Engineer: What surface of the target does the binder cover?

Analyst: The target is an acylphosphatase from Verrucomicrobiota, and the modelled site spans two helical stretches and nearby loops. No binder here has been made or assayed; structures and outcomes alike are computed.

Engineer: The target sequence is: MKKRIFFLKCLYEGDVQGVGFRYKAFQFAQTFPVKGFIKNMPDGRVQLEVEGESTDVLAFKKALDQAMTSHIQHTTVENTWRTASFASFDIAH

The starting nanobody is: EVQLVESGGGLVQAGESLRLSCAASGSISSFRLVGWYRQPPGKQREGVAAIIVLGPLAYAESVKGRFAISKANAKNTVYLQMNSLRPEDTAVYYCKVFYGPREYWGQGTQVTVSS

Predicted complex (target, then binder):
Amino acid sequence: MKKRIFFLKCLYEGDVQGVGFRYKAFQFAQTFPVKGFIKNMPDGRVQLEVEGESTDVLAFKKALDQAMTSHIQHTTVENTWRTASFASFDIAH
Amino acid sequence: EVQLVESGGGLVQAGESLRLSCAASGSISSFRLVGWYRQPPGKQREGVAAIIVLGPLAYAESVKGRFAISKANAKNTVYLQMNSLRPEDTAVYYCKVFYGPREYWGQGTQVTVSS
């Protein structure tokens, strides 16, 4: 059977760039079995893409959201099930 | 190395409860994530519940309010209390621990819920 895993894409709006958001996400990603990336977008948003077991990914997102709650004004969330495509969790540029 | 042994699975009727146990070799207080996962017949494995050490709980939407994950550090055991079981909860249930970058999985325990 081909293995499909949970994939989550988030677009964070607010005071989210220049406040350590990407490094906080990278630090948390080392304590969860998740892979993906986080990057600043030219329009001022932060993009997160993360994959893994569904409850692992959701726990990671919850931990990150809680740590950055004072900076986040809005989050757009999309999810799907797909074949894994990331080898690690990285800060993208 | 960490070894995990699940127990408590079986055949039950819809509406009944089961408590799954996962005994770990070594101290579970050292793991950054512990969780329960299931593979329904003919489907891929999916997450059920996870605990981060000193962090939040996460549950699959389909089990919220019915299942509860917990741990007893003194017993090196992780539990899954499954209430109000439904036929769609039928699956092999696995426990996992994460002590990054390493993941450790149990062999699984079968849960079958008949209508």

Numbering runs sequentially along each chain, without an antibody scheme. True or false: p.Leu57Lys, in the binder's CDR2, strengthens predicted binding.

Analyst: True, predicted binding improves, and this becomes the incumbent. The starting design has no reliable placement on the target, whereas the variant docks with a hydrogen bond from the backbone of its Lys57 to target Lys62. A backbone bond needs no particular side chain, so it doesn't explain why lysine helps.

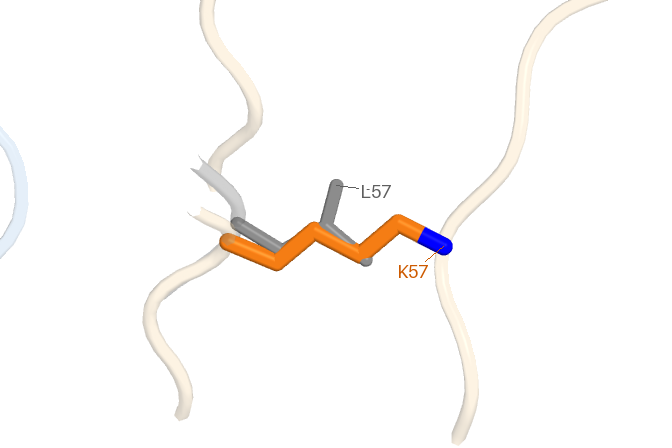
Close-up of p.Leu57Lys, with the old side chain gray and the new one orange; target residues, blue in these views, are too distant to appear here. The close-ups each come from a single predicted structure, whose polar contacts are dashed; the text follows the consensus of the predictions, so the two can differ.

Engineer: Is the p.Ile52Arg variant, also in CDR2, expected to bind more tightly than the incumbent?

Analyst: No; predicted binding is far weaker. Binder Ile52 rests against target Phe32, and with arginine the complex has no dependable model. A long, charged side chain probably sits poorly against that aromatic ring.

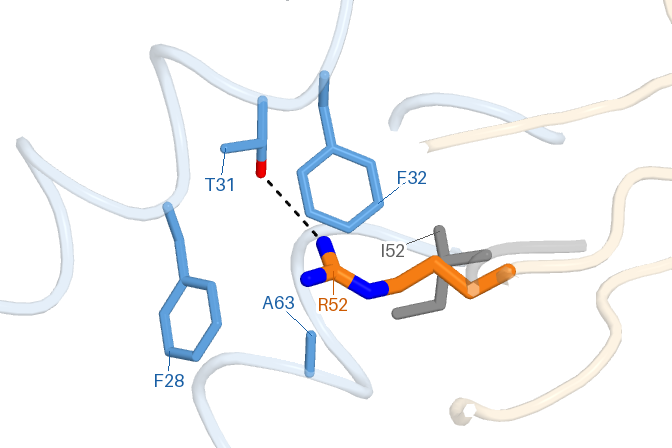
The p.Ile52Arg site with target Phe28, Thr31, Phe32 and Ala63.

Engineer: Does p.Ala58Val in CDR2 make a better predicted binder?

Analyst: No, the two are predicted to be on par, so the incumbent stays. Valine touches the same helical target residues as alanine: Thr55, Leu58 and Ala59. The extra bulk reaches nothing new, and binder Lys57 loses its backbone bond without an evident net cost.

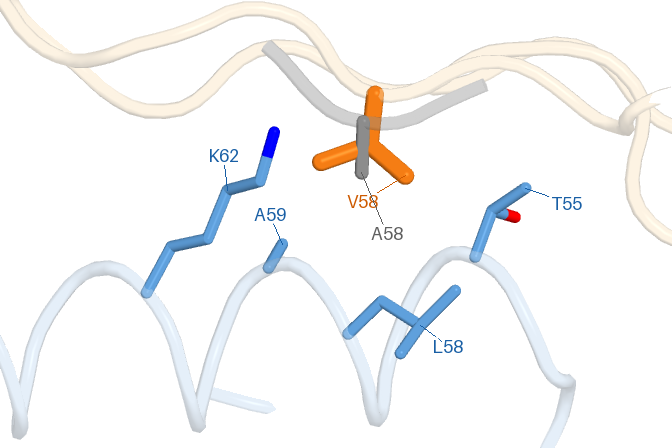
The p.Ala58Val site with target Thr55, Leu58, Ala59 and Lys62.

Engineer: True or false: p.Phe98Leu, in CDR3, improves modelled binding.

Analyst: False; modelled binding gets much weaker. Binder Phe98 lies against target Thr31, Phe32 and Pro33, where a helix gives way to a loop. Leucine leaves the nanobody without a convincing pose, which suggests that hydrophobicity alone cannot replace the broad, flat ring.

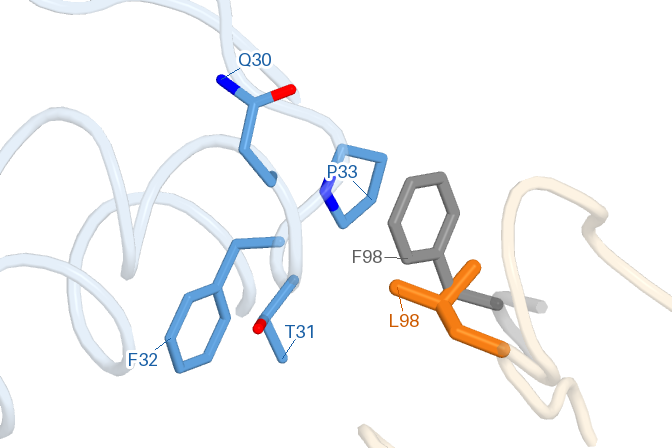
The p.Phe98Leu site with target Gln30, Thr31, Phe32 and Pro33.

Engineer: Is the p.Phe98Val variant predicted to bind more tightly?

Analyst: No; it is predicted to bind far more weakly, again with no settled pose. Valine is shorter still and presumably cannot span target Thr31, Phe32 and Pro33 as the ring does. The binder keeps Phe98.

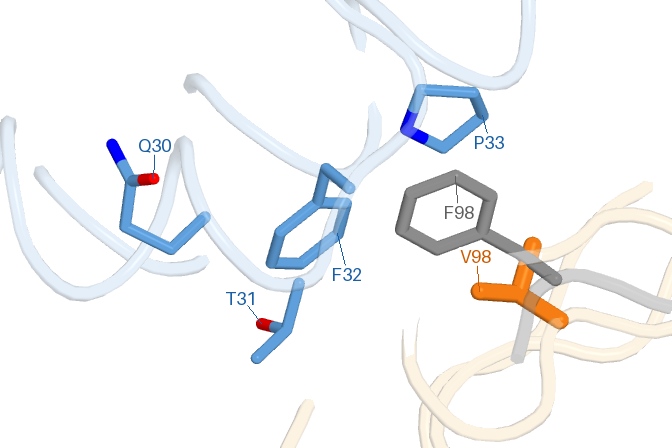
The p.Phe98Val site with target Gln30, Thr31, Phe32 and Pro33.

Engineer: Is the p.Arg32Gln version, changed in CDR1, a better predicted binder than the incumbent?

Analyst: Yes, it's the better binder in the predictions and is carried forward. Both side chains touch target Thr31. Elsewhere, binder Ile52 gains contact with target Ala59, while binder Ala58 loses target Leu58. A shorter, neutral residue may let the loops settle more comfortably, though these small shifts don't establish the cause.

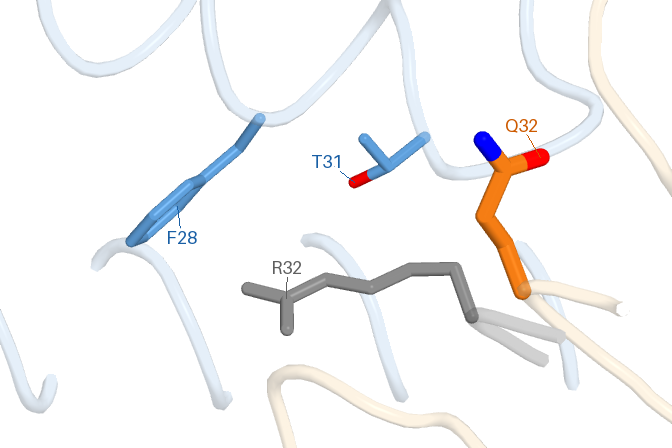
The p.Arg32Gln site with target Phe28 and Thr31.

Engineer: True or false: p.Leu33Phe in CDR1, together with p.Glu103Asp in CDR3, strengthens predicted binding.

Analyst: False; predicted binding falls sharply. In the incumbent, Leu33 nestles against target Pro33 and Asp56, and Glu103 sits near the like charge of that aspartate. The double variant has no reliable pose. Phenylalanine might crowd the interface, or aspartate might be too short, but their effects can't be separated.

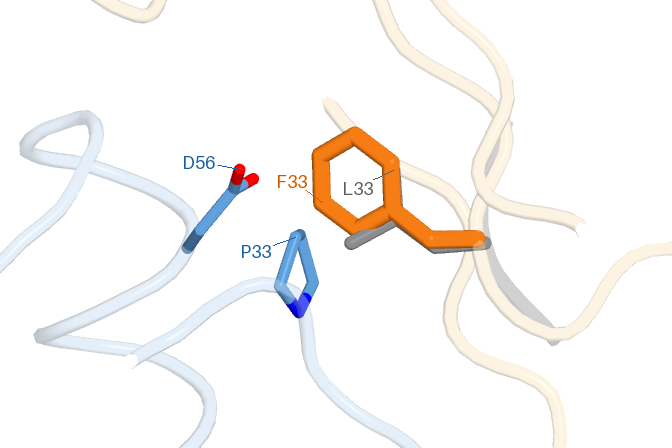
The p.Leu33Phe site, with the variant overlaid on the earlier design's pose, beside target Pro33 and Asp56.

Engineer: Would p.Glu103Phe on its own give tighter modelled binding?

Analyst: No; modelled binding is much weaker. Removing the negative charge near target Asp56 ought to relieve repulsion, yet the variant fails to dock convincingly. The glutamate may support the shape of CDR3, or a large hydrophobic ring may not fit there.

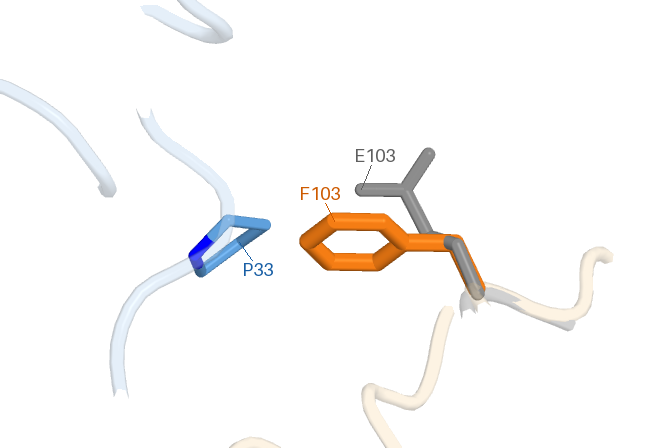
The p.Glu103Phe site, overlaid on the earlier design's pose, beside target Pro33.

Engineer: Does combining p.Ile52Leu with p.Phe98Tyr make a better predicted binder?

Analyst: No, it's predicted to be poorer, and neither mutation is kept. Binder Leu52 still meets target Phe32 and Ala59, and binder Tyr98 still covers target Thr31, Phe32 and Pro33. The unchanged contacts explain neither the decline nor which mutation causes it.

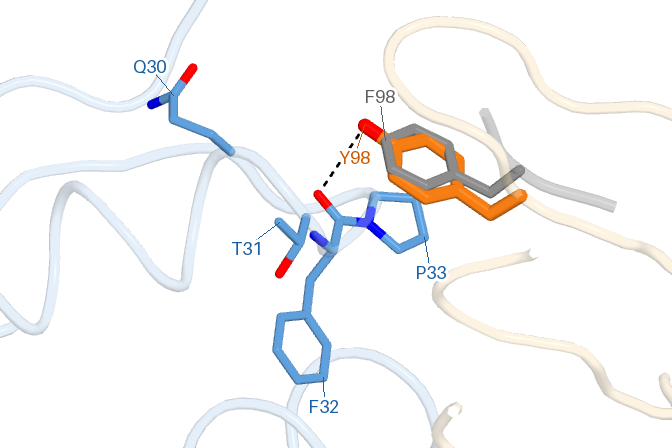
The p.Phe98Tyr site with target Gln30, Thr31, Phe32 and Pro33.

Engineer: True or false: p.Glu103His improves computed binding.

Analyst: False; computed binding gets far weaker. Histidine is polar and removes the like charge beside target Asp56, but no trustworthy pose remains. Every variant lacking binder Glu103 has fared badly, so I infer that it has a role its target contacts don't reveal.

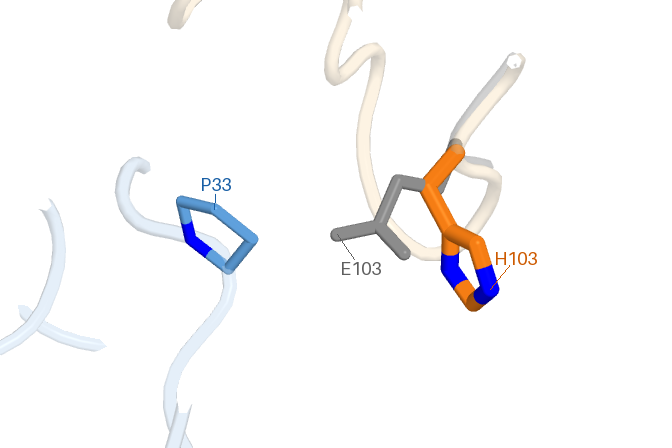
The p.Glu103His site, overlaid on the earlier design's pose, beside target Pro33.

Engineer: With both p.Ile52His and p.Leu54Gln in CDR2, is the nanobody expected to bind more tightly?

Analyst: Yes, it is predicted to bind much more tightly, and both mutations enter the incumbent. Binder Ile52 offers only nonpolar contact with target Phe32 and Ala59. Histidine gives up Ala59 but lies against Thr31 and Phe32, hydrogen bonding to both the backbone and side chain of Thr31. Its ring can pack and bond at once, which plausibly suits this partly polar helix end.

Binder Gln54 just grazes target Phe28, where leucine has no consistent contact. Binder Pro56 also gains target Ala63, and binder Ala58 regains target Leu58. The credit belongs to the pair, since they change together.

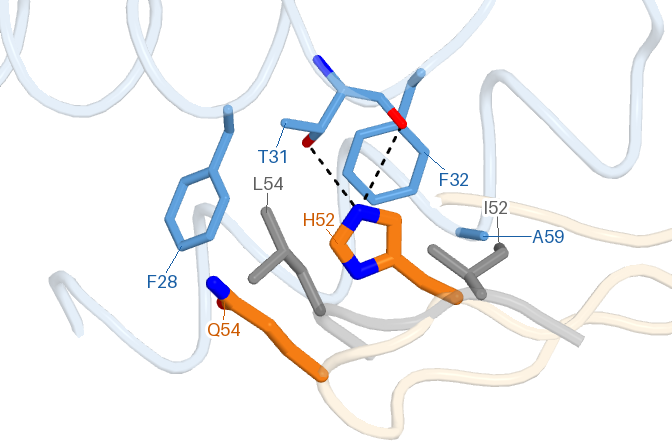
The p.Ile52His and p.Leu54Gln sites with target Phe28, Thr31, Phe32 and Ala59.

Engineer: Is p.Phe98Tyr alone a better predicted binder than this incumbent?

Analyst: No, they're on par in the predictions, and Phe98 stays. Tyrosine covers the same target Thr31, Phe32 and Pro33, although binder His52 loses its bond to the Thr31 backbone and binder Gln44 loses its packing against target Arg4. An aromatic ring seems to be what matters. That casts suspicion on p.Ile52Leu in the earlier pairing, but the background differs.

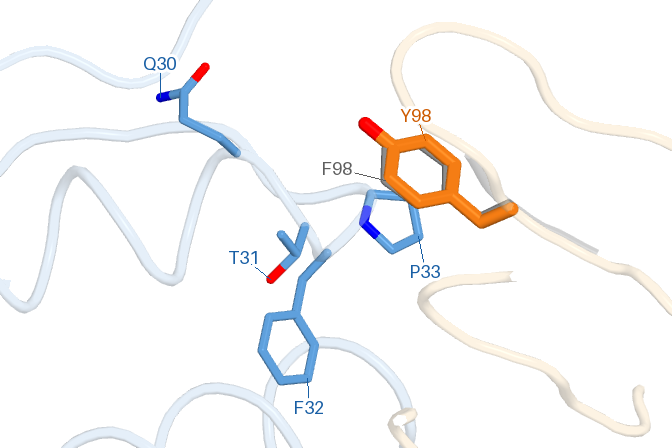
The p.Phe98Tyr side chains beside target Gln30, Thr31, Phe32 and Pro33.

Engineer: True or false: p.Lys96His, in CDR3, strengthens modelled binding.

Analyst: False; modelled binding weakens greatly. Binder Lys96 forms a salt bridge with target Asp56, while histidine, shorter and mostly uncharged, only brushes target Pro33. The binder's framework shifts too: Tyr37 loses its packing on target Asp56, Gln44 loses target Arg4, and Arg45 leaves the like charge of target Lys3. The salt bridge probably anchors this side of the interface.

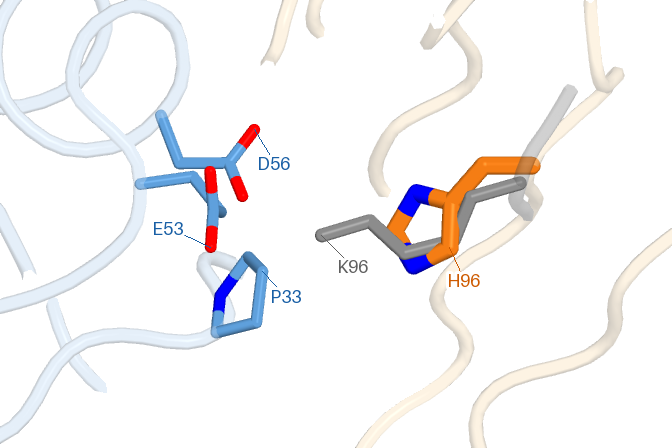
The p.Lys96His site with target Pro33, Glu53 and Asp56.

Engineer: Is the p.Pro56Leu variant, in CDR2, predicted to bind more tightly?

Analyst: No; predicted binding is weaker. Leucine touches target Lys62 and Ala63 just as proline does, and binder Glu103 even gains contact with target Pro33. The contacts don't account for the loss, though proline's rigidity may help hold the loop in shape.

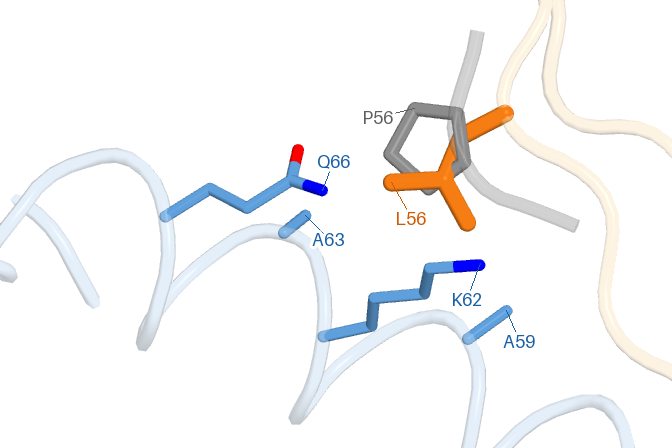
The p.Pro56Leu site with target Ala59, Lys62, Ala63 and Gln66.

Engineer: Does p.His52Val make a better predicted binder?

Analyst: No, it's a poorer one in the predictions. Valine returns to nonpolar contact with target Phe32 and Ala59 and cannot make histidine's hydrogen bonds to Thr31. New contacts from binder Pro56 to target Gln66, and from binder Glu103 to target Pro33, don't compensate. With binder Gln54 unchanged, this supports a contribution from His52 itself.

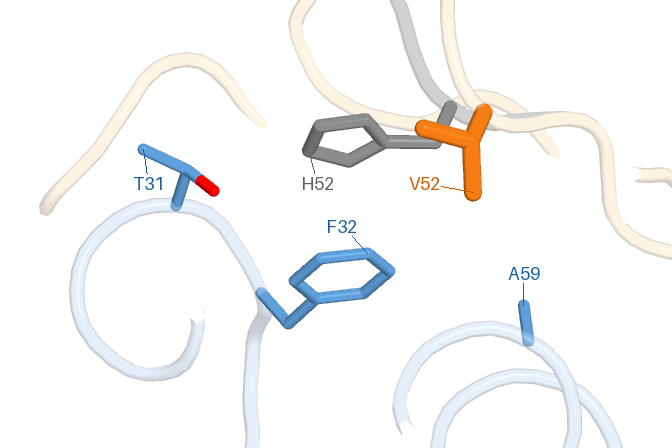
The p.His52Val site with target Thr31, Phe32 and Ala59.

Engineer: True or false: p.Lys57Glu improves predicted binding.

Analyst: False; predicted binding is essentially unchanged, so lysine stays. The binder's backbone bond to target Lys62 survives the charge reversal. The earlier gain over leucine may therefore reflect a preference for a polar side chain, whatever its charge.

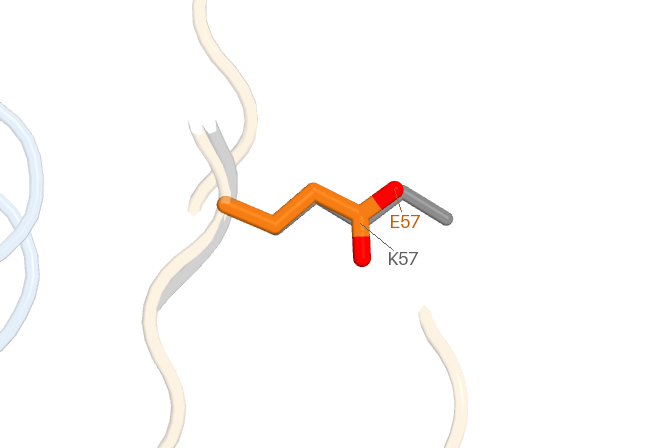
The p.Lys57Glu site, with no target residue near enough to be drawn.

Engineer: With p.Lys96Gln and p.Gly100Ser, both in CDR3, is binding expected to be tighter?

Analyst: No; it is expected to be far weaker, and no reliable pose emerges. Glutamine cannot replace the salt bridge from binder Lys96 to target Asp56, which fits the histidine result. But binder Gly100, which only skims target Gln30, may provide flexibility that serine lacks, so the blame can't be assigned.

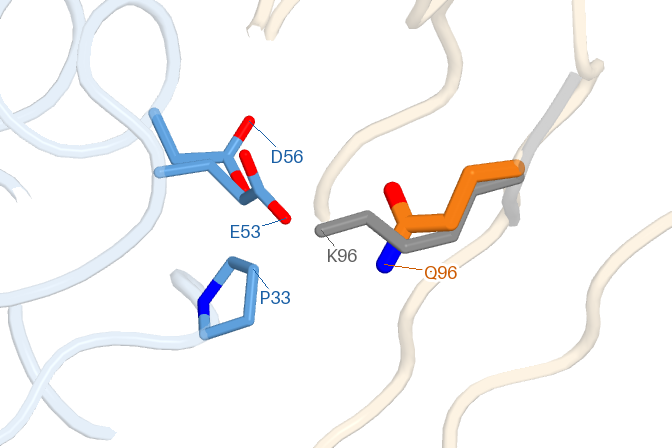
The p.Lys96Gln site, overlaid on the earlier design's pose, with target Pro33, Glu53 and Asp56.

Engineer: Which design is best overall?

Analyst: The one carrying p.Arg32Gln, p.Ile52His, p.Leu54Gln and p.Leu57Lys. It is predicted to bind far better than the start, with a confidently modelled interface.

Its sequence is: EVQLVESGGGLVQAGESLRLSCAASGSISSFQLVGWYRQPPGKQREGVAAIHVQGPKAYAESVKGRFAISKANAKNTVYLQMNSLRPEDTAVYYCKVFYGPREYWGQGTQVTVSS

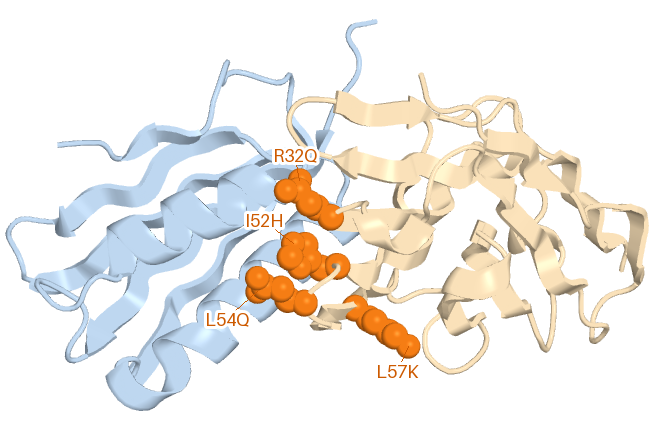
The whole final complex, with the target pale blue, the binder pale orange and side chains that differ from the start as orange spheres.

Engineer: What does this target want from a binder?

Analyst: Around target Thr31, Phe32 and Pro33, the predictions favor an aromatic ring at binder position 98, histidine at 52 for packing and hydrogen bonding, and glutamine over arginine at 32. At target Asp56, they favor the long, positive side chain of binder Lys96. The binder's framework adds modelled contacts that no trial mutates: Tyr37 hydrogen bonds to target Asp56, Gln44 to the backbone of target Arg4, and Arg45 forms a salt bridge with target Glu53.

Along the target helix from Thr55 to Ala63, the predictions favor binder Pro56, accept either lysine or glutamate at 57, and find alanine sufficient at 58. They disfavor leucine or valine at 98, arginine or valine at 52, and losing the lysine at 96. They also favor keeping binder Glu103, despite the like charge beside it.